Mutating a minibinder against an endonuclease/exonuclease/phosphatase domain

The target is an endonuclease/exonuclease/phosphatase domain-containing protein from Gammaproteobacteria.

Target sequence: MSQARFINSIVFDDLDLDDEFPNLATGIMILLGDFNSVESDRVIKELDKYWNRVKKVGVDTRTWPAGNPGLDLDHIFNSRNQVWSVEQLTIPNDGNEWNGIKWPLVSDHIPVLAKLKLLEQ

Starting minibinder sequence: SSDLEFQVFIVKSDPEKAQELAELLKKAVMKEEGEDPDDWEVELIASDKNGNSLFRIRKKEENQ

Structure prediction before any mutation:
């Protein structure tokens, strides 16, 4: 019953970005993916009105290009009707090898890893 | 229990490589948490034709 739904950001490729889709965050949901948009872009600003964008103090969120990250194009949003905790947010974008992986050699985006906890009252 | 915690990955790569990378990410994350990676599995949540792959880590069922 309380199983979370996962929504891929590609849904916005199938919908006009001027649609009212961003306000459809009902129930327990996680929306994530490559939005090809930074936080100041209209699509992200609209999502921020109706979703909680995953952030963590001190974490640099740049994901693209992987070889010299300059933009944060990849985002995670939690449904706002719940209380969430971001337990961990990891974006290995400092140019160093991370656990044996040099991301610019394997992808043009730095991955986004998050541990999210749904809190109960 | 595990429905209250979600570990999710955004990986942009071709699908075959993305699965391999997600397994490496699982191992790294689980070892950092002091968990046995073999008790956990990578679940592909979604993928698209633009090379985006979304994963979660989920504890395996206790069936032997």
């Amino acid at each position: 019953m309380s199983q979370a739904r996962f929504i891929n950001s590609i849904v916005f490729d199938d919908l006009d970005l001027d649609d009212e889709f961003p306000n459809l965050a009902t129930g327990i949901m996680i929306l994530l993916g490559d939005f090809n948009s930074v936080e100041s872009d209209r699509v992200i600003k609209e999502l921020d009105k109706y979703w909680n964008r995953v952030k963590k103090v001190g974490v640099d969120t740049r994901t693209w290009p992987a070889g010299n990250p300059g933009l944060d194009l990849d985002h995670i949003f939690n449904s706002r009707n719940q209380v969430w905790s971001v337990e961990q947010l990891t974006i290995p974008n400092d140019g160093n090898e991370w656990n044996g992986i040099k991301w610019p050699l394997v992808s043009d985006h730095i991955p986004v890893l998050a541990k999210l906890k749904l809190l109960e009252q | 229990s595990s429905d209250l915690e979600f570990q999710v990955f955004i990986v942009k790569s071709d699908p075959e490589k993305a699965q391999e990378l997600a397994e490496l990410l699982k191992k790294a994350v689980m070892k950092e948490e002091g968990e046995d990676p073999d008790d956990w599995e990578v679940e592909l949540i979604a993928s698209d034709k633009n090379g985006n792959s979304l994963f979660r880590i989920r504890k395996k069922e206790e069936n032997q």

Every structure and every change in binding here comes from computation, and none has been measured.

We begin with the mutation Asp3→Ile, and predicted affinity goes down. In this binder loop, aspartate has no lasting contact with the target, while isoleucine rests against target Lys117. Giving up a negative charge near a lysine may cost more than the new packing returns. The starting design remains the running best.

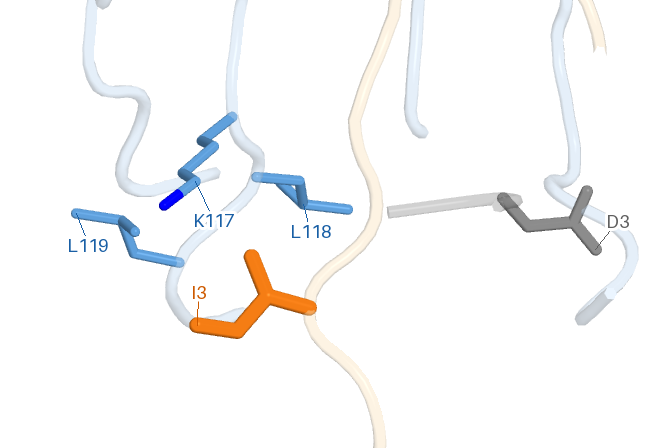
Asp3→Ile near target Lys117, Leu118 and Leu119, with the old side chain overlaid in gray, the new one orange and target residues blue. In every panel, a dashed line is a polar contact in that particular model; the description keeps to bonds found in a majority of the models.

Within the binder, the Leu4→Gly/Phe6→Tyr change increases predicted affinity. Position 6, on the first strand, keeps its ring against target Ala4, Phe6, Ile30 and Trp84, and tyrosine adds a hydrogen bond to the backbone of that alanine. In the preceding loop, glycine gives up packing with target Glu120 but preserves the backbone bond to Leu118. The added hydroxyl is a plausible reason for the gain, though we cannot separate the mutations. Both go into the running best.

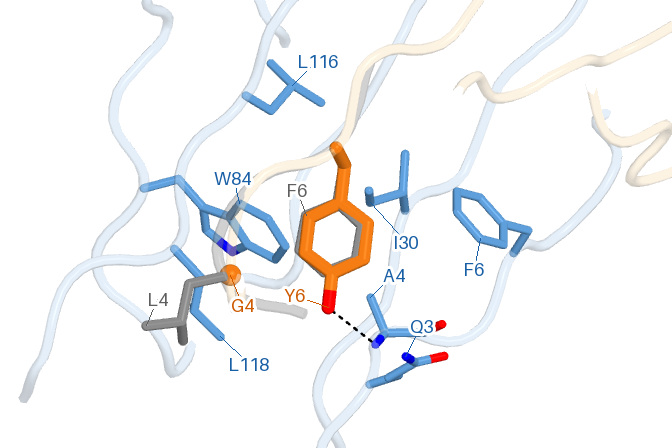
Leu4→Gly/Phe6→Tyr with target Ala4, Phe6, Ile30, Trp84 and Leu118.

The computed binding call for Glu5→Arg is a large loss. Both side chains lie against target Lys117 from the first strand, so the swap puts a positive charge beside another, which probably repels it. The binder shifts, and its Tyr6 loses the hydrogen bond to target Ala4. We keep glutamate.

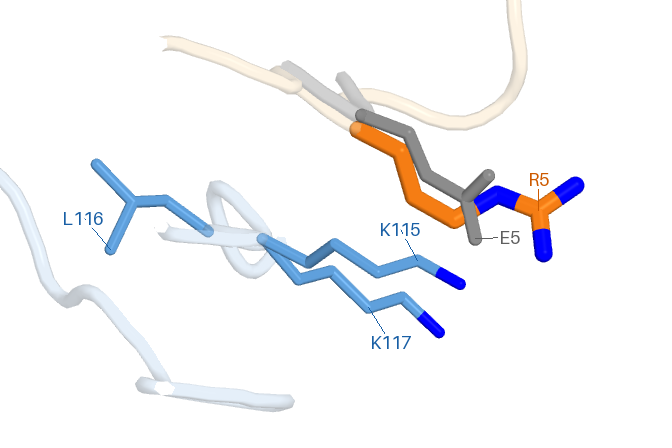
Glu5→Arg beside target Lys115, Leu116 and Lys117.

With Ile10→Lys, predicted affinity goes up. This first-strand position keeps its packing against target Leu32 and Gly33 and its backbone bond to Val112. Lysine leaves target Ile76, reaches Asp34 and forms a salt bridge with Asp74. Meanwhile, binder Lys12 moves its salt bridge from target Asp34 to Asp108, and binder Val11 meets target Trp103. A hydrocarbon stem with a positive tip seems well suited to a site that is partly greasy and partly acidic. This candidate becomes the running best.

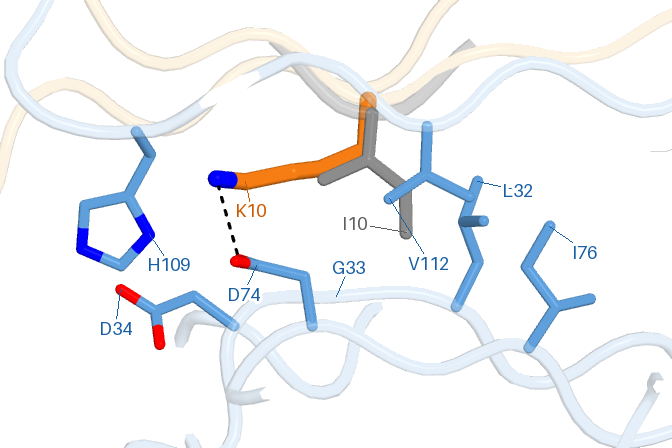
Ile10→Lys among target Leu32, Gly33, Asp34, Asp74 and Ile76.

The Tyr6→Phe/Lys10→Glu change decreases the binder's expected affinity. Phenylalanine cannot make the side-chain hydrogen bond to target Ala4, and glutamate replaces the salt bridge to target Asp74 with a close approach of like charges. Binder Lys12 also loses its bridge to target Asp108. Either mutation could be responsible, and neither is kept.

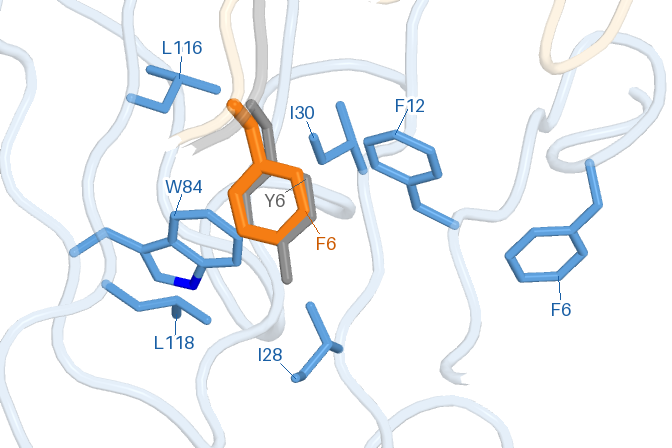
Tyr6→Phe with target Phe6, Ile30, Trp84 and Leu116.

For Leu24→Arg/Ile45→Leu, the predicted call is essentially no change. On the binder's helix, leucine only grazes target Ile101, whereas arginine lies against it and hydrogen bonds to the backbone of Gly100. On the second strand, either isomer at position 45 covers target Phe6. The new bond may simply replace one with water. The running best stands.

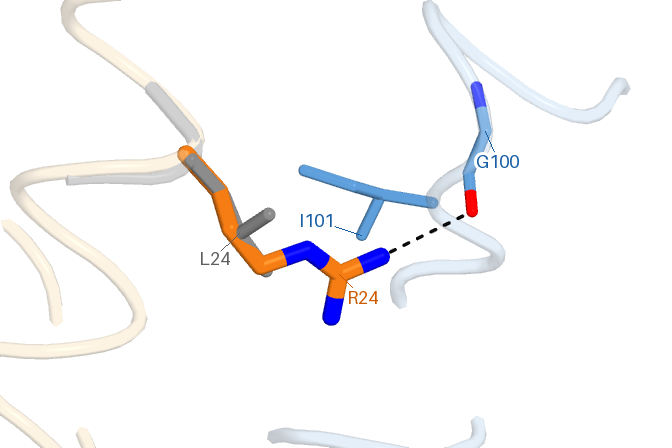
Leu24→Arg beside target Gly100 and Ile101.

The next candidate carries Lys10→His/Ser53→Lys, and modelled affinity drops sharply. Histidine hydrogen bonds to target Asp74 but, being mostly neutral, does not reproduce the salt bridge. On the third strand, the new lysine just brushes target Leu32, where serine had no stable contact. The binder also shifts, and its Tyr6 loses the bond to target Ala4. The missing charge at position 10 is a reasonable suspect, though it is not isolated here. Both mutations are dropped.

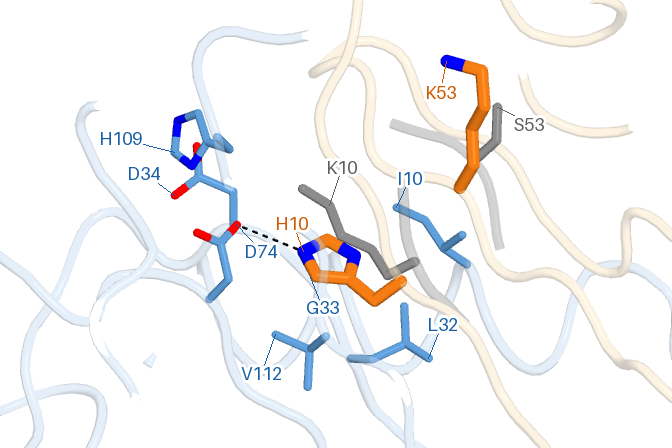
Lys10→His/Ser53→Lys with target Leu32, Gly33, Asp34 and Asp74.

Within the binder, Ser2→His/Glu32→Gln leaves predicted affinity about where it was. Loop position 2 has no settled partner before or after. On the helix, glutamate's hydrogen bond to target Asn99 gives way to glancing contact with Trp98 and Asn99, which suggests that this bond contributes little. We stay with the running best.

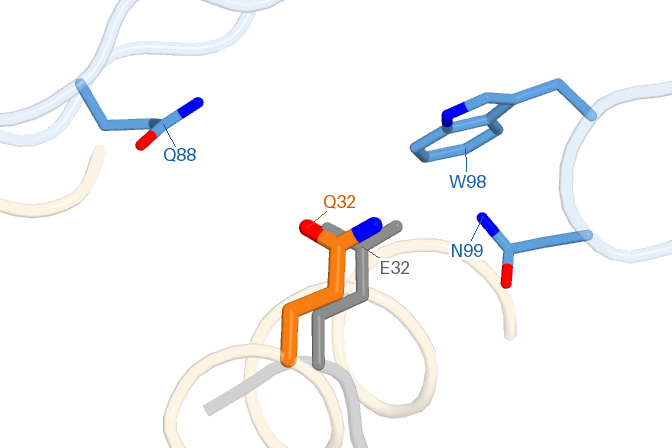
Glu32→Gln near target Gln88, Trp98 and Asn99.

The modelled binding call for Ser13→His is a large loss. In the loop after the first strand, serine lightly touches target Ser107. Histidine instead leans on target Val106, and binder Val11 loses contact with target Trp103. A bulky ring may disturb the end of the strand, but these modest changes do not explain so large an effect. Serine stays.

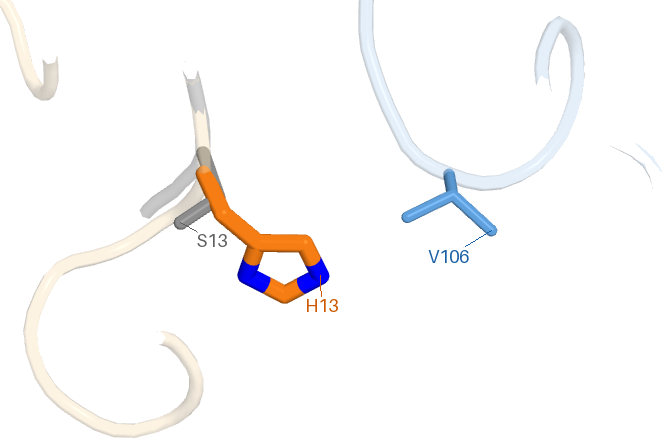
Ser13→His beside target Val106.

With Tyr6→His/Lys12→Asn, predicted affinity is far down. The smaller, more polar ring still meets target Trp84 but loses Ala4, Phe6 and Ile30. Farther along the first strand, asparagine retains contact with target Ser107 and His109 but gives up the salt bridge to Asp108. Hydrophobic packing and charge pairing suffer together, so we cannot divide the blame. The candidate is set aside.

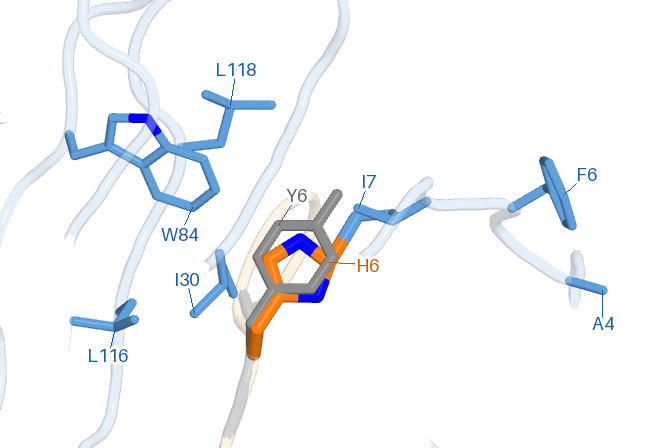
Tyr6→His with target Ala4, Phe6, Ile30 and Trp84.

The Val8→Ile change does not appreciably alter computed affinity. In the middle of the first strand, valine already touches target Phe6 and Leu32 and makes a backbone bond to Ala114. Isoleucine keeps all that and adds packing against target Ile30 and Ala114. There seems to be room for the extra carbon but little reward for it, and valine remains.

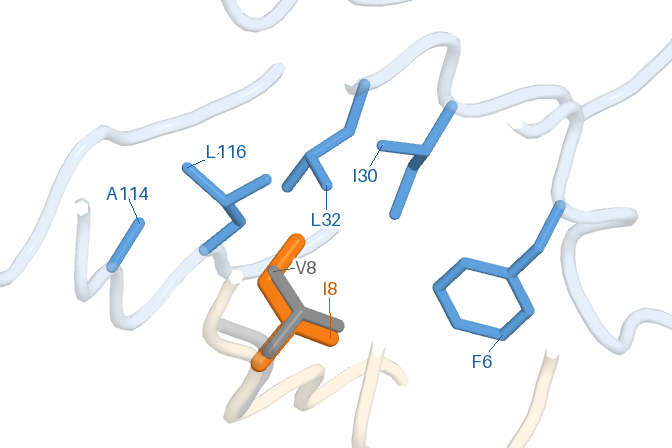
Val8→Ile among target Phe6, Ile30, Leu32 and Ala114.

For Asp3→Met/Leu54→Tyr, the predicted binding call is no real change. Methionine, like aspartate, finds no regular partner from the loop. On the third strand, tyrosine preserves leucine's packing with target Asn8 and Leu32, extends to Gly33 and hydrogen bonds to Asn8. The added contacts bring no evident net benefit, and neither mutation is carried forward.

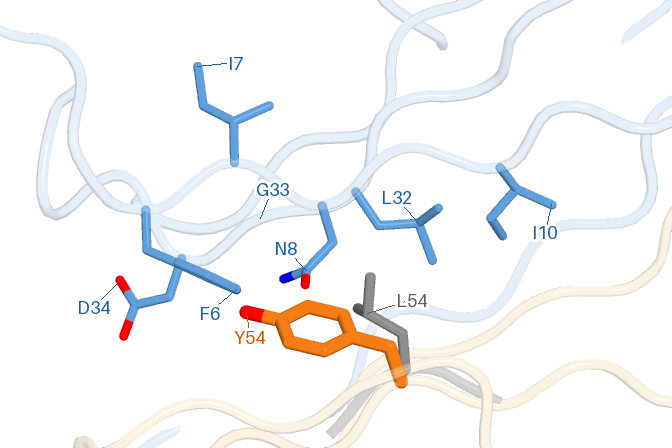
Leu54→Tyr with target Asn8, Leu32 and Gly33.

Now take Leu25→Ile, where expected affinity is about flat. Both side chains reach from the helix to target Trp98 and Trp103, so these rings appear to accept either shape. Elsewhere, binder Leu21 gains target Ile101 while binder Val11 loses Trp103, among other small exchanges that may cancel. We keep leucine.

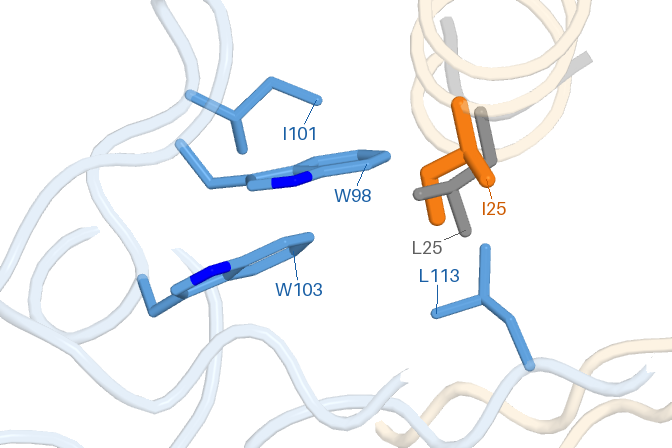
Leu25→Ile near target Trp98, Ile101, Trp103 and Leu113.

Within the binder, Glu5→Asn/Tyr6→Leu decreases predicted affinity. Asparagine only skims target Glu87, Leu116 and Lys117, where glutamate lay against the lysine. Leucine holds on to target Ile30 and Trp84 but loses Phe6 and Ala4, hydrogen bond included, and the binder shifts. The lost charge, the lost ring or both could matter. The running best is unchanged.

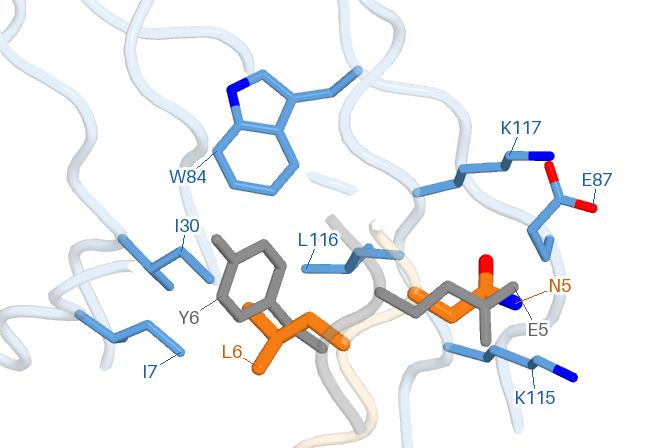
Glu5→Asn/Tyr6→Leu with target Ile30, Trp84, Glu87 and Lys117.

The computed binding call for Leu21→Phe/Ala28→Lys is a large loss. Both sit on the helix. Phenylalanine extends the contact at position 21 from target Trp103 to Ile101 and Val106, while lysine keeps target Asn99 but loses alanine's contact with Trp98. Binder Val11 and Lys12 also part from target Trp103 and Asp108, respectively. Perhaps the added bulk keeps helix and strand from seating together. Neither mutation is retained.

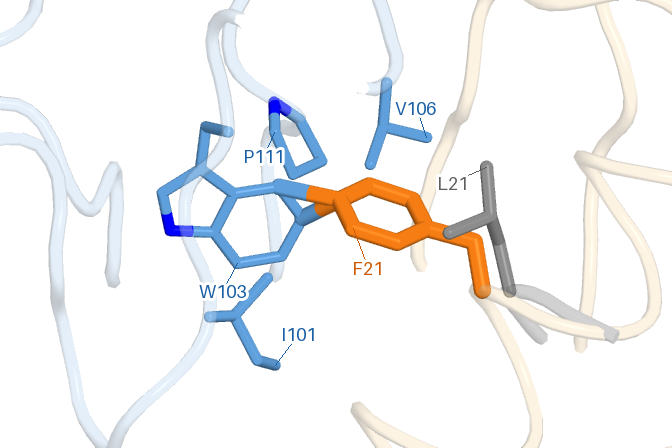
Leu21→Phe among target Ile101, Trp103, Val106 and Pro111.

With Ile45→Val/Asn52→Glu, predicted affinity is down. Valine still covers target Phe6. On the third strand, asparagine rests against target Asp34, and glutamate adds hydrogen bonds to that residue's backbone and to target Ser9. However, it also brings negative charge close to target Asp34 and Asp74. Repulsion may outweigh those bonds, although the smaller valine could contribute. We keep the running best.

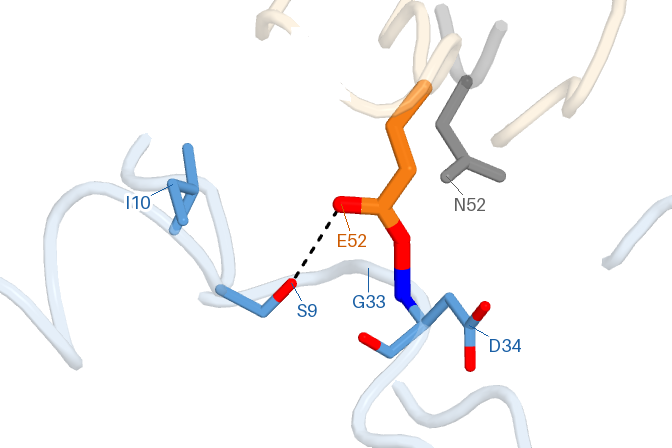
Asn52→Glu beside target Ser9, Ile10, Gly33 and Asp34.

The Tyr6→Phe/Lys12→Ser change greatly decreases modelled affinity. This candidate cannot be placed reliably on the target, so we have no new contacts to read. It removes the hydroxyl that bonds to target Ala4 and the charge that pairs with target Asp108, which might loosen the first strand toward both ends. It goes no further.

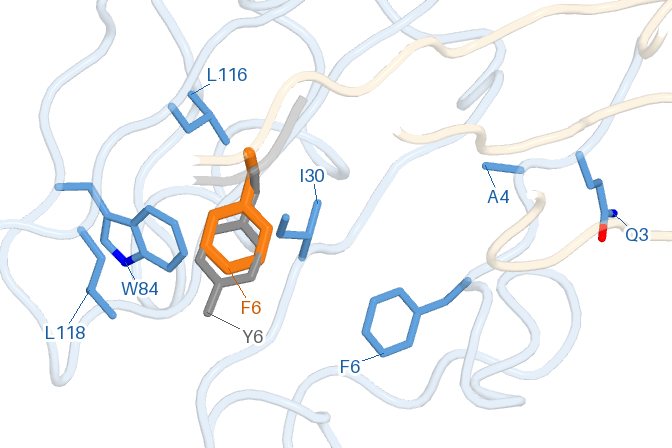
Tyr6→Phe drawn with target Ala4, Phe6, Ile30 and Trp84.

For Leu54→Tyr alone, the predicted call is little or no change. The ring again keeps target Asn8 and Leu32 and adds Gly33, this time without the hydrogen bond. Together with the earlier pairing, this suggests that the third strand tolerates an aromatic here without profiting from it. Leucine stays.

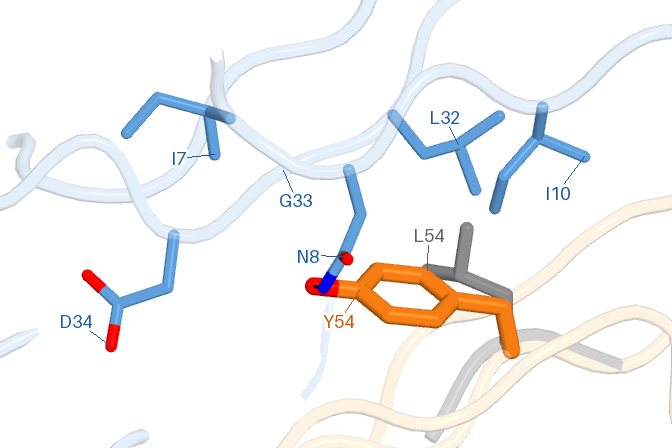
Leu54→Tyr near target Asn8, Leu32, Gly33 and Asp34.

With Phe9→Ile, computed affinity is roughly flat. Either side chain lies against target Leu113 from the first strand, so hydrophobic contact appears sufficient, with or without a ring. The mutation is not adopted.

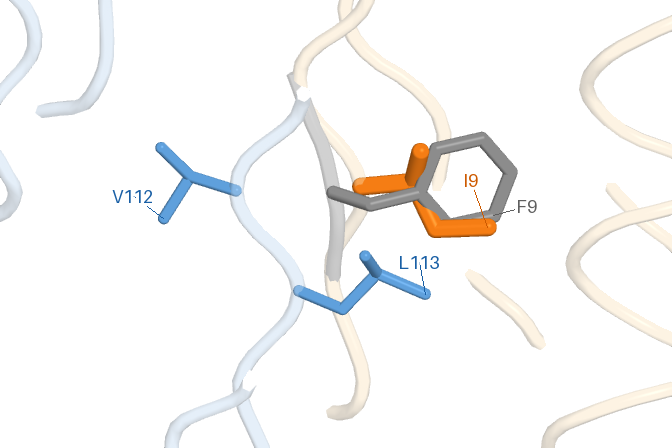
Phe9→Ile beside target Val112 and Leu113.

The best design overall therefore carries Leu4→Gly/Phe6→Tyr/Ile10→Lys. It is predicted to bind far better than the starting design, and its interface is modelled with confidence.

Final sequence: SSDGEYQVFKVKSDPEKAQELAELLKKAVMKEEGEDPDDWEVELIASDKNGNSLFRIRKKEENQ

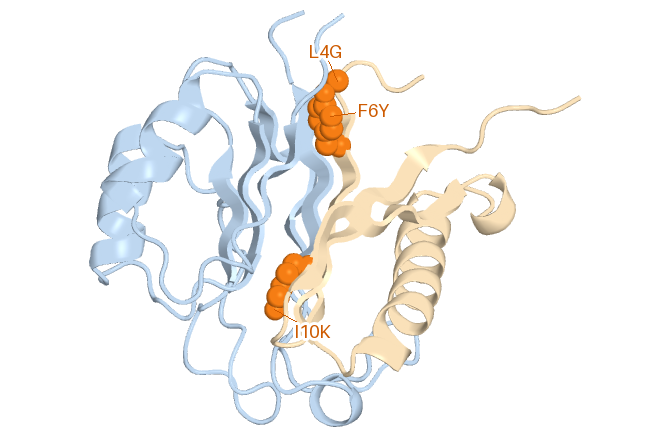
The final complex, with the target pale blue, the binder pale orange and the side chains that differ from the start as orange spheres.

So what does this target want? The predictions favor a binder strand whose positions 4, 6, 8 and 10 make backbone hydrogen bonds with target Leu118, Leu116, Ala114 and Val112. Along that strand, they favor tyrosine at 6, which combines aromatic packing with a bond to target Ala4, though it never changes alone and arrives together with Gly4. The clearest single gain is lysine at 10, facing target Asp34 and Asp74. Glutamate at 5 is much preferred to arginine beside target Lys117, and lysine at 12, near target Asp108, looks worth keeping on the evidence of paired mutations.

Around these positions, the predictions accept moderate hydrophobic side chains: valine or isoleucine at binder position 8, phenylalanine or isoleucine at 9, and leucine or isoleucine at 25, where the helix meets target Trp98 and Trp103. Extra contacts from binder positions 24 and 54 bring no clear predicted gain.

The predictions argue against arginine at binder position 5, isoleucine at 3 and histidine at 13. With less certainty, because the mutations come in pairs, they also disfavor acids at 10 or 52 near the target's aspartates, histidine at 10, smaller side chains at 6, and added bulk at 21 and 28 together. Across these candidates, matching charges and preserving the fit of the first strand does more for predicted binding than simply adding contacts.